An arginine on a short helix, beside a patch of nonpolar strand residues, marks this site on a YhcH/YjgK/YiaL family protein from Peptoniphilaceae. The binder is an antibody Fv. However plausible they seem, the structures and binding effects described here are all computed, not measured.

Target: MIFLTIEQNYQQMGLSPVLVKVIDFLKENSLALKSKEIGVYELEGKDIFYQVIETETEEIQRRNAESHKEYLDVQFVVIGEEFIGITPWKNSYKVQNVDVNRDLWLYESVENEGYIHAVEGCVSIFYPEDIHKPQIAVNGPAFEKKVVVKVKYSLIMQ

Starting Fv: VH: QVQLVQSGAEVKKPGASVKVSCKVSGYSITNYDIHWVRQAPGKGLEWMGGFDPKDGTAIYAQKFQGRVTMTEDTSTDTAYMELSSLRSEDTAVYYCATSSSYDPYLVYFDPWGRGTLVTVSS VL: QSALTQPPSASGSPGQSVTISCTGTSSNIGGSNSVSWYQQHPGKAPKLMIYEVFMNASGVPDRFSGSKSGNTASLTVSGLQAEDEADYYCSSYIYRKGILVFGTGTKVTVL

Folding the sequences together gives this model.
Amino acid sequence: MIFLTIEQNYQQMGLSPVLVKVIDFLKENSLALKSKEIGVYELEGKDIFYQVIETETEEIQRRNAESHKEYLDVQFVVIGEEFIGITPWKNSYKVQNVDVNRDLWLYESVENEGYIHAVEGCVSIFYPEDIHKPQIAVNGPAFEKKVVVKVKYSLIMQ
Amino acid sequence: QVQLVQSGAEVKKPGASVKVSCKVSGYSITNYDIHWVRQAPGKGLEWMGGFDPKDGTAIYAQKFQGRVTMTEDTSTDTAYMELSSLRSEDTAVYYCATSSSYDPYLVYFDPWGRGTLVTVSS
Amino acid sequence: QSALTQPPSASGSPGQSVTISCTGTSSNIGGSNSVSWYQQHPGKAPKLMIYEVFMNASGVPDRFSGSKSGNTASLTVSGLQAEDEADYYCSSYIYRKGILVFGTGTKVTVL
């Protein structure tokens, strides 16, 4: 996983060119995204698309750790804040649920969970097998607007 | 891999109640919002309501408010829909269907139960 | 909350395309709410085909496609095949109210 802000020199961090283009898009549109309607939008068909999400953050016990297989996440906080749980991958974690339509694996519980504090302008990149638990309340449940860009993992491996 | 197994067909008289069950297998029922959809013979799909296990709450379509109760038993991974004061126009196939409970803004139904025929006749 | 309006029927020959409309209001289809499409063969449960306006459900071929413009969502079935003969329903989830609305249904006939 990679954690950064749109204000830092991410172009010089050795990221895949596809990821740099996605972060450039988020930076260039950060103001416009504040008023963008919720929904799903294409950037490059189904190879790169993004969700605009308006939600209320929740107490940690209501959130599930998750991972993806076909797509990686580029998560961007537009308004508000969240904690994101981070867990090293382990074969033995029990899957609570699978939603193949959304490329989503949910885990019952995870061990040695660390946390990042994502605020407006923060970008979090989760590769396949990066277990993460997003949308955790910081100071009780609160409104958050975020963008999740789904990037087909095969584009990164090229 | 989640499967929904519904209870068998029922025949009821007007004024009675019916309680249809929907067992979740493969995963815990607490991972899903269970919705109920009915279809009268030759008619379209009609959403009746949904249950959120995280809150223990249900939202009912206005048409059924006061006649329908949706509950769950987490010890048996089984959802129930009870419809009271049955009329002949309640004759329909009753489906349970799943949506993820972890993203409340995304509701689409996959998978569906096979349906339970409820016939209301005197 | 009124049902979403669909044409009662649509037809095409094998290999042709059929487009099914689903018309609502600014409070459902037009409000960026989740839009889904279901296929139903006689005597069977509905099957998810499209979710989030344009995303194909797992195992659904690309000849099924969804789109939205204003208060109208559309399902296009290209390369029509005999097994595409079925009833089709749209749905819209109204997130802020927690309610779901189905369309009136469209019977697709393959001639």
């Amino acid at each position: 996983m990679i954690f950064l802000t749109i204000e830092q020199n991410y172009q010089q961090m050795g990221l895949s060119p596809v990821l740099v283009k996605v972060i450039d898009f988020l930076k260039e549109n950060s103001l416009a995204l504040k008023s963008k309607e919720i929904g799903v939008y294409e950037l490059e068909g189904k190879d790169i698309f993004y969700q605009v999400i308006e939600t209320e953050t929740e107490e940690i016990q209501r959130r599930n750790a998750e991972s993806h297989k076909e797509y990686l996440d580029v998560q961007f906080v537009v308004i508000g804040e969240e904690f994101i749980g981070i867990t090293p991958w382990k074969n033995s974690y029990k899957v609570q649920n699978v939603d193949v339509n959304r490329d989503l694996w949910l885990y019952e519980s995870v061990e040695n969970e660390g946390y990042i504090h994502a605020v407006e302008g923060c970008v979090s990149i989760f590769y396949p097998e990066d277990i993460h638990k997003p949308q955790i309340a910081v100071n009780g449940p609160a409104f958050e607007k975020k963008v999740v860009v789904k990037v087909k993992y095969s584009l990164i491996m090229q | 891999q989640v499967q929904l197994v519904q209870s068998g067909a029922e025949v009821k008289k007007p004024g009675a109640s019916v309680k249809v069950s929907c067992k979740v297998s493969g995963y815990s029922i607490t991972n899903y919002d269970i919705h109920w959809v009915r279809q009268a013979p030759g008619k379209g799909l009609e959403w009746m309501g949904g249950f959120d296990p995280k809150d223990g709450t249900a939202i009912y379509a206005q048409k059924f408010q006061g006649r329908v109760t949706m509950t769950e038993d987490t010890s048996t991974d089984t959802a129930y829909m009870e419809l009271s004061s049955l009329r002949s126009e309640d004759t329909a196939v009753y489906y349970c269907a799943t949506s993820s409970s972890y993203d409340p803004y995304l509701v689409y139904f996959d998978p569906w139960g096979r349906g339970t025929l409820v016939t209301v006749s005197s | 909350q009124s049902a979403l309006t669909q044409p009662p029927s649509a037809s095409g020959s094998p290999g042709q395309s059929v487009t099914i409309s689903c018309t609502g209001t600014s409070s459902n289809i037009g409000g960026s709410n989740s839009v889904s499409w279901y296929q139903q063969h006689p005597g069977k449960a509905p099957k998810l085909m499209i979710y989030e306006v344009f995303m194909n459900a797992s195992g659904v071929p690309d000849r099924f496609s969804g789109s939205k413009s204003g208060n109208t969502a559309s399902l296009t079935v290209s390369g029509l095949q005999a097994e595409d003969e079925a009833d089709y329903y749209c749905s819209s989830y109204i997130y802020r109210k927690g309610i779901l609305v189905f369309g009136t249904g469209t019977k697709v006939t393959v001639l």

Binder residues are labeled VH or VL and numbered sequentially along each chain; unlabeled residues are the target's. At the start, CDR-H3 meets the arginine, R102, while CDR-L2 lies over V40, E42 and F49. Each design is built on, and compared with, the incumbent, the best so far.

## Design 1: serine to tryptophan

VH S100W is predicted to diminish binding. The CDR-H3 serine only grazes R102, whereas tryptophan lies against N97, V98, D99, R102, L104 and L106. The VH K54 backbone loses its hydrogen bond to R62, so fitting the large ring may carry a cost elsewhere. The starting Fv remains the incumbent.

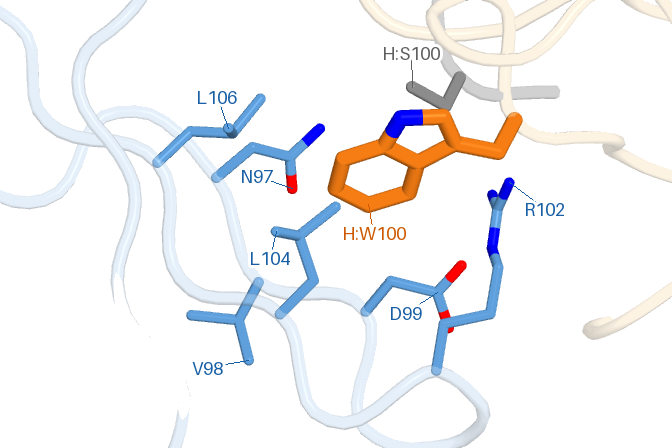
VH S100W beside N97, R102, L104 and L106, with the old side chain gray, the new one orange and target residues blue. In every panel, a dashed line is a polar contact in that particular model; the discussion ignores those that don't recur across predictions.

## Design 2: three CDR-H3 positions

VH S100W/Y105I/Y108F is predicted to be advantageous, and becomes the incumbent. The tryptophan again covers R102, L104 and L106. VH I105 keeps the tyrosine's contact with I53 and adds Q51. VH F108 gives up a hydrogen bond to D99 but still rests on N101 and R102. VH S99 and the VH L106 backbone gain hydrogen bonds to R102, while VH D55 loses its salt bridge to R62.

Since the tryptophan alone ranks lower, the gain needs one or both of its companions, which may let the loop settle around R102.

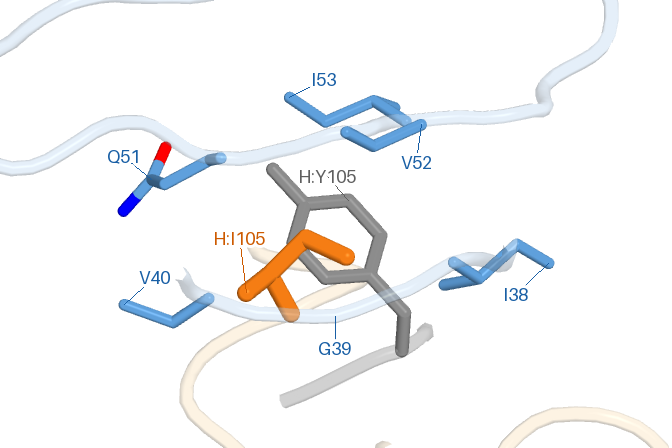
VH Y105I near Q51 and I53, with the old binder laid onto the new pose.

## Design 3: CDR-H3 and CDR-L3

VH V107I/D110F with VL Y95F ranks far lower. VH I107 finds no lasting contact, and VH F110 cannot supply the aspartate's hydrogen bond to N101. VL F95 keeps I38 but leaves G39. VH D103 also loses its salt bridge to R102, a plausible cost that cannot be assigned to any one substitution.

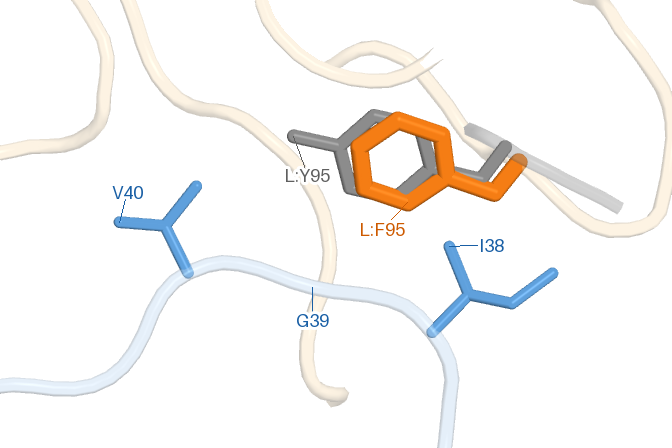
VL Y95F beside I38, G39 and V40.

## Design 4: lysine to tryptophan

VH K54W is predicted to be highly damaging. The CDR-H2 lysine only brushes E58 and R62, while tryptophan presses against R62. Elsewhere, VH S99 loses its bond to R102 and VH I105 leaves Q51. A bulky ring at this charged edge may displace CDR-H3.

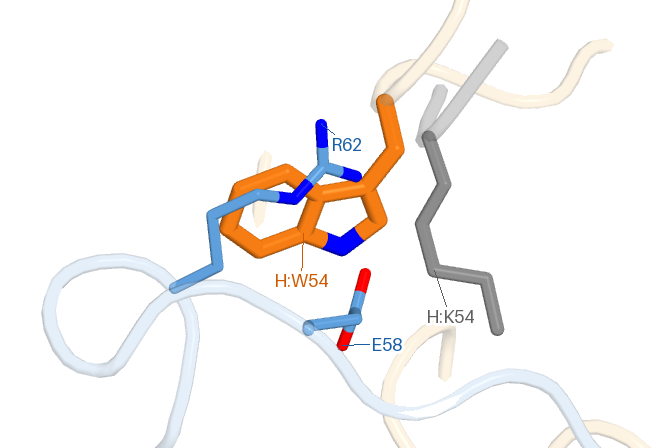
VH K54W near E58 and R62.

## Design 5: phenylalanine to aspartate

VL F54D is predicted to boost binding and is carried forward. This CDR-L2 position stops packing against E42 and K46 but retains its backbone hydrogen bond to K46. VH Y102 gains a bond to the R62 backbone, while VH S99 and VH D110 lose theirs to R102 and N101. Aspartate may suit the nearby lysine, but it also sits close to the like-charged E42, so the contacts explain the gain poorly.

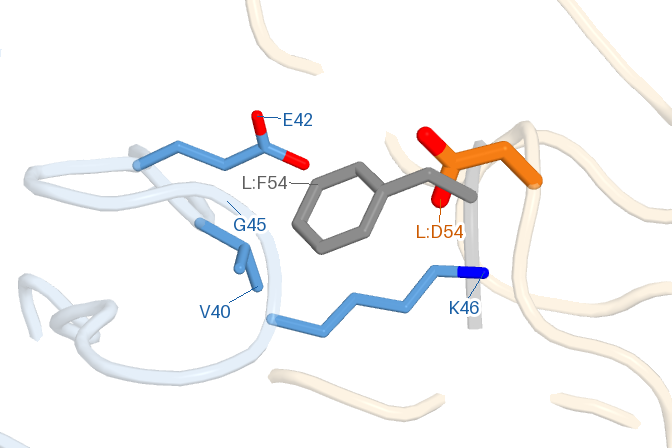
VL F54D beside E42 and K46.

## Design 6: asparagine to tryptophan

VH N31W is predicted to be neutral, and the incumbent stands. The CDR-H1 asparagine scarcely reaches N64; tryptophan lies against Q96 and L106. Extra contact here brings no evident benefit.

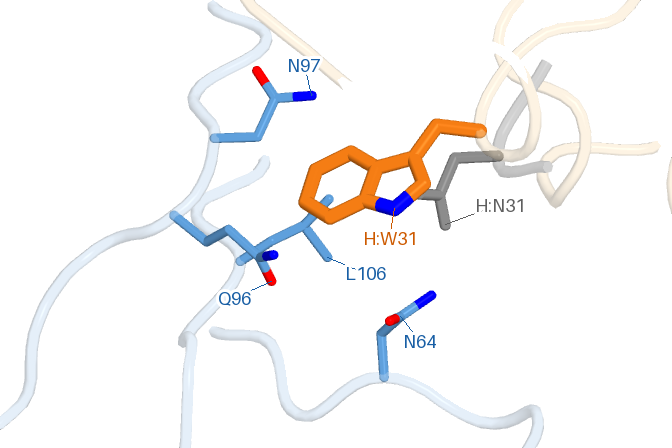
VH N31W among N64, Q96, N97 and L106.

## Design 7: charges in CDR-H3 and CDR-L3

VH D103S with VL Y95K/R96H is much less likely to bind, by the model. No reliable pose emerges. In the incumbent, VH D103 pairs with R102, VL R96 pairs with E37 and E54, and VL Y95 covers I38 and G39. Removing complementary charges from both chains is a likely cause, though the substitutions are not tested separately.

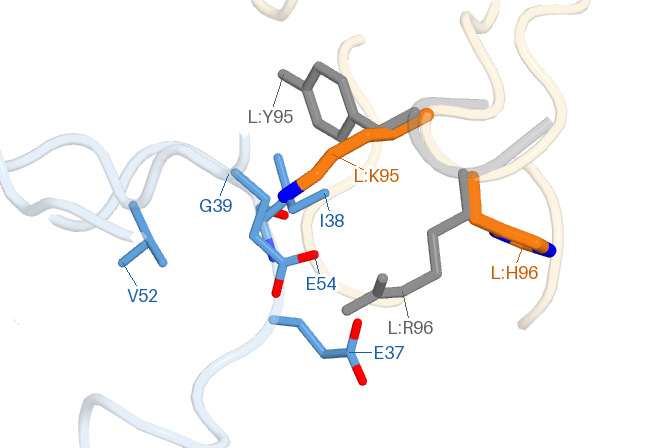
VL Y95K/R96H near E37, I38 and E54, with the variant laid onto the incumbent's pose.

## Design 8: CDR-H2, CDR-L1 and CDR-L3

VH P53E with VL S32T/Y95R is predicted to be strongly deleterious. VH position 53 loses its backbone hydrogen bond to R62, and VL T32 lacks the serine's bond to the I38 backbone. VL R95 touches I38 but not G39, and neighboring VL R96 loses both I38 and its salt bridge to E54. New contacts, including VH K54 with T55, apparently fail to compensate.

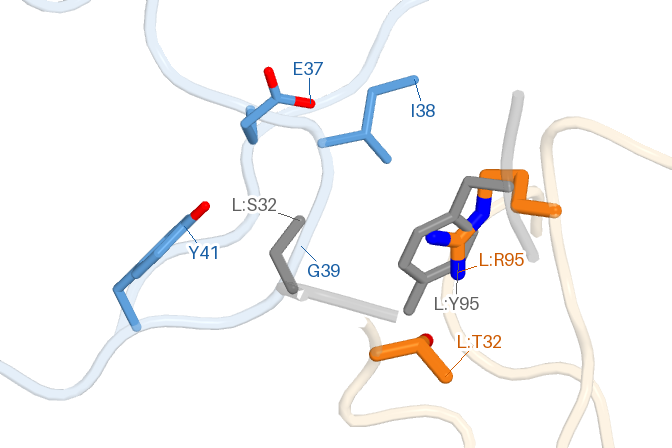
VL S32T/Y95R beside E37, I38 and G39.

## Design 9: CDR-H2, CDR-L1 and CDR-L2

VH K54R with VL S32P/D54S ranks well below the incumbent. VH R54 gains a salt bridge to E58 but approaches the positive R63. VL P32 rests on E37 and has no hydroxyl to offer the I38 backbone. VL S54 keeps the backbone bond to K46 while shedding the negative charge. VL R96 loses its pairing with E37, so disruption around E37 and I38 may contribute, as in design 8.

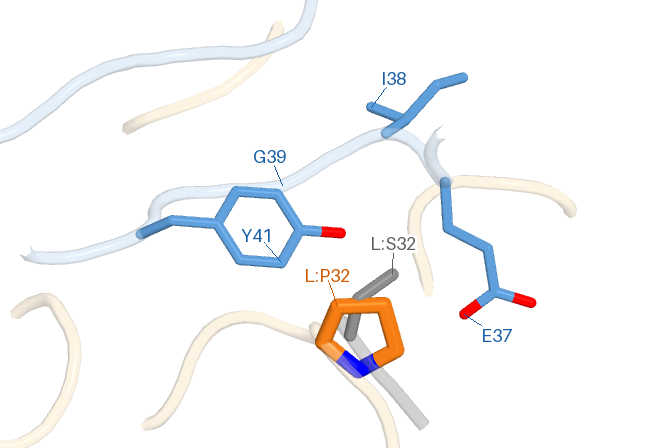
VL S32P near E37 and I38.

## Design 10: two tyrosines and a glutamate

VH Y32T/Y102D with VL E52V is predicted to be tolerated, with no clear gain, and is not kept. VH T32 loses the hydrogen bond to N97. VH D102 trades a bond to the R62 backbone for a salt bridge with R63 and a hydrogen bond to N64, but lies near the negative E58. VL V52 contacts V40 as the glutamate does. Gains and losses may cancel.

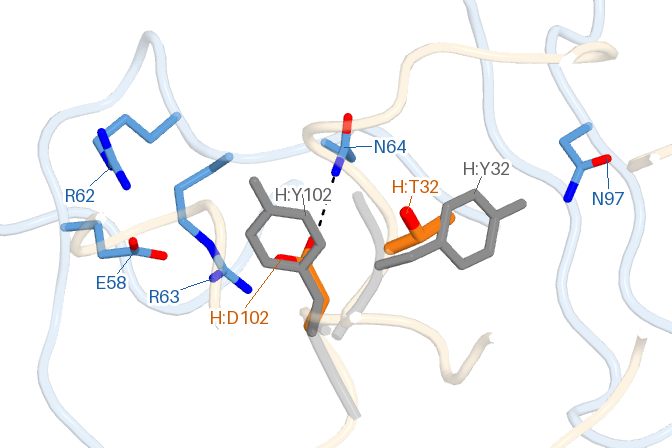
VH Y32T/Y102D with E58, R62, R63, N64 and N97.

## Design 11: two smaller side chains and an arginine

VH Y32S/L106A with VL A57R is predicted to diminish binding sharply. The model cannot place this Fv with confidence. In the incumbent, VH Y32 bonds to N97, VH L106 lies against R102, and VL A57 is just within reach of N101. Design 10 tolerates losing that tyrosine, which casts more suspicion on trimming the leucine or placing arginine near N101.

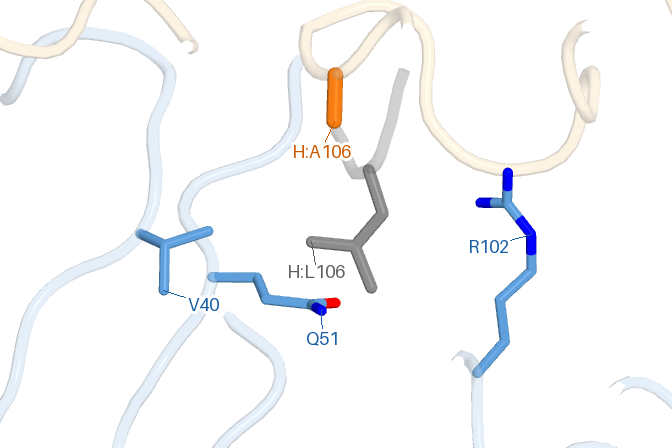
VH L106A near V40, Q51 and R102, with the variant laid onto the incumbent's pose.

## Design 12: glutamate to asparagine

VL E52N is predicted to be very damaging. Both side chains contact V40. VH L106 stops packing against R102, while other contacts appear, including a VH D110 bond to N101. These shifts do not explain so large a drop. Valine is tolerated here within design 10, so lost charge alone is a doubtful explanation.

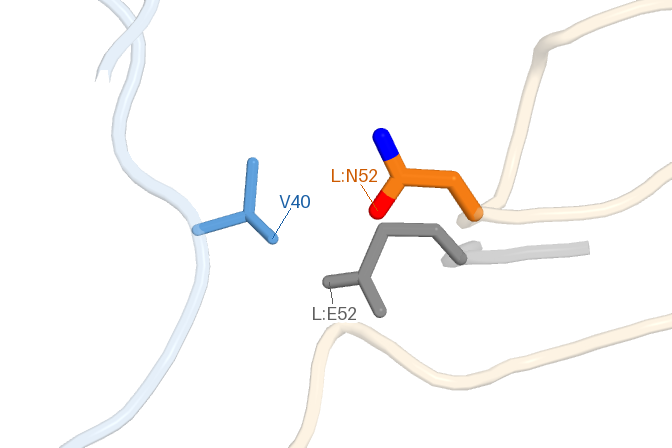
VL E52N beside V40.

## Design 13: methionine to phenylalanine

VL M55F is predicted to be beneficial, and becomes the incumbent. Methionine contacts F49; phenylalanine reaches both F49 and K46. The ring probably fits the aromatic neighbor and the lysine's aliphatic stem better. VH L106 again stops packing against R102, so that loss need not be costly.

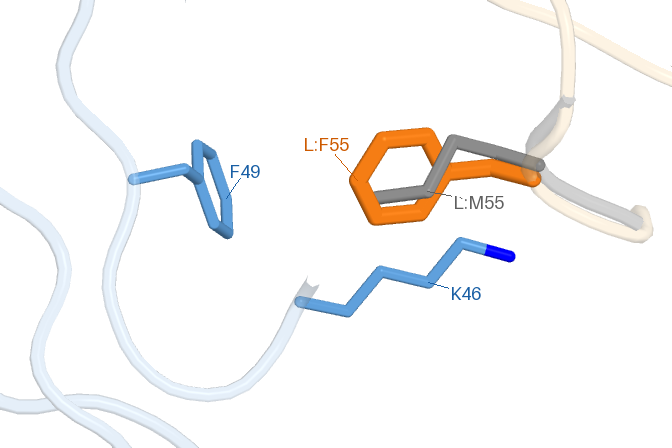
VL M55F beside K46 and F49.

## Design 14: CDR-H3 and CDR-L3

With VH F108L/D110N and VL Y95F, the Fv is far less likely to bind, by the model. VH L108 keeps R102 but loses the phenylalanine's contact with N101. VH N110, like the aspartate, only skims N101, and VL F95 still covers I38 and G39. VH Y27 leaves L106. Poorer coverage of the helix is one possible cause, but design 3 also alters VH D110 and VL Y95, so either could matter.

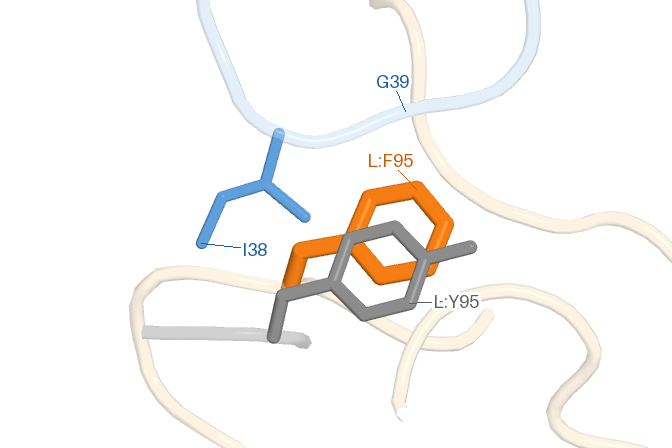
VL Y95F next to I38 and G39.

## The resulting Fv

Design 13 is the overall best, carrying VH S100W/Y105I/Y108F and VL F54D/M55F. It ranks far higher than the start, with a confidently predicted interface in which VL D54 forms a salt bridge with K46.

Final Fv: VH: QVQLVQSGAEVKKPGASVKVSCKVSGYSITNYDIHWVRQAPGKGLEWMGGFDPKDGTAIYAQKFQGRVTMTEDTSTDTAYMELSSLRSEDTAVYYCATSWSYDPILVFFDPWGRGTLVTVSS VL: QSALTQPPSASGSPGQSVTISCTGTSSNIGGSNSVSWYQQHPGKAPKLMIYEVDFNASGVPDRFSGSKSGNTASLTVSGLQAEDEADYYCSSYIYRKGILVFGTGTKVTVL

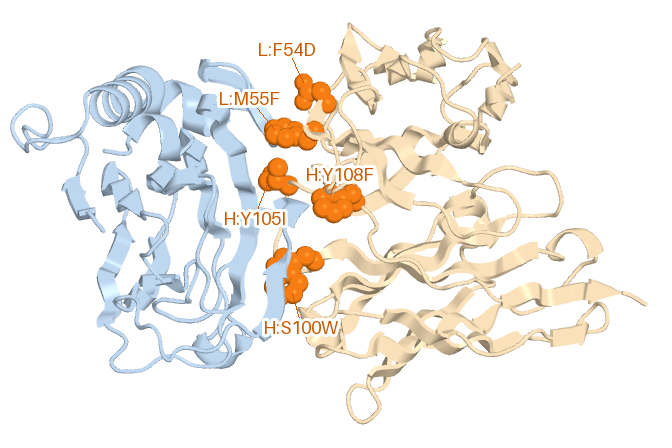
The whole final complex, with the target pale blue, the binder pale orange and side chains that differ from the start as orange spheres.

## What the target wants

The predictions favor surrounding R102 with aromatic rings at VH 100 and 108 and an aspartate at VH 103, with compact, nonpolar VH I105 over Q51 and I53. The substitutions at VH 100, 105 and 108 are supported only as a set.

On VL, they favor aspartate at 54 near K46 and phenylalanine at 55 against K46 and F49. VL S32, Y95 and R96 hold the region around E37, I38 and E54, and VL Y51 and S58 bond to N101. These are worth retaining, although the evidence comes from combined substitutions or contacts alone.

The predictions argue against tryptophan at VH 54, asparagine at VL 52, and combinations that remove the salt bridges to R102 and E54. Added bulk alone is no guide: none of the single tryptophan substitutions improves predicted binding.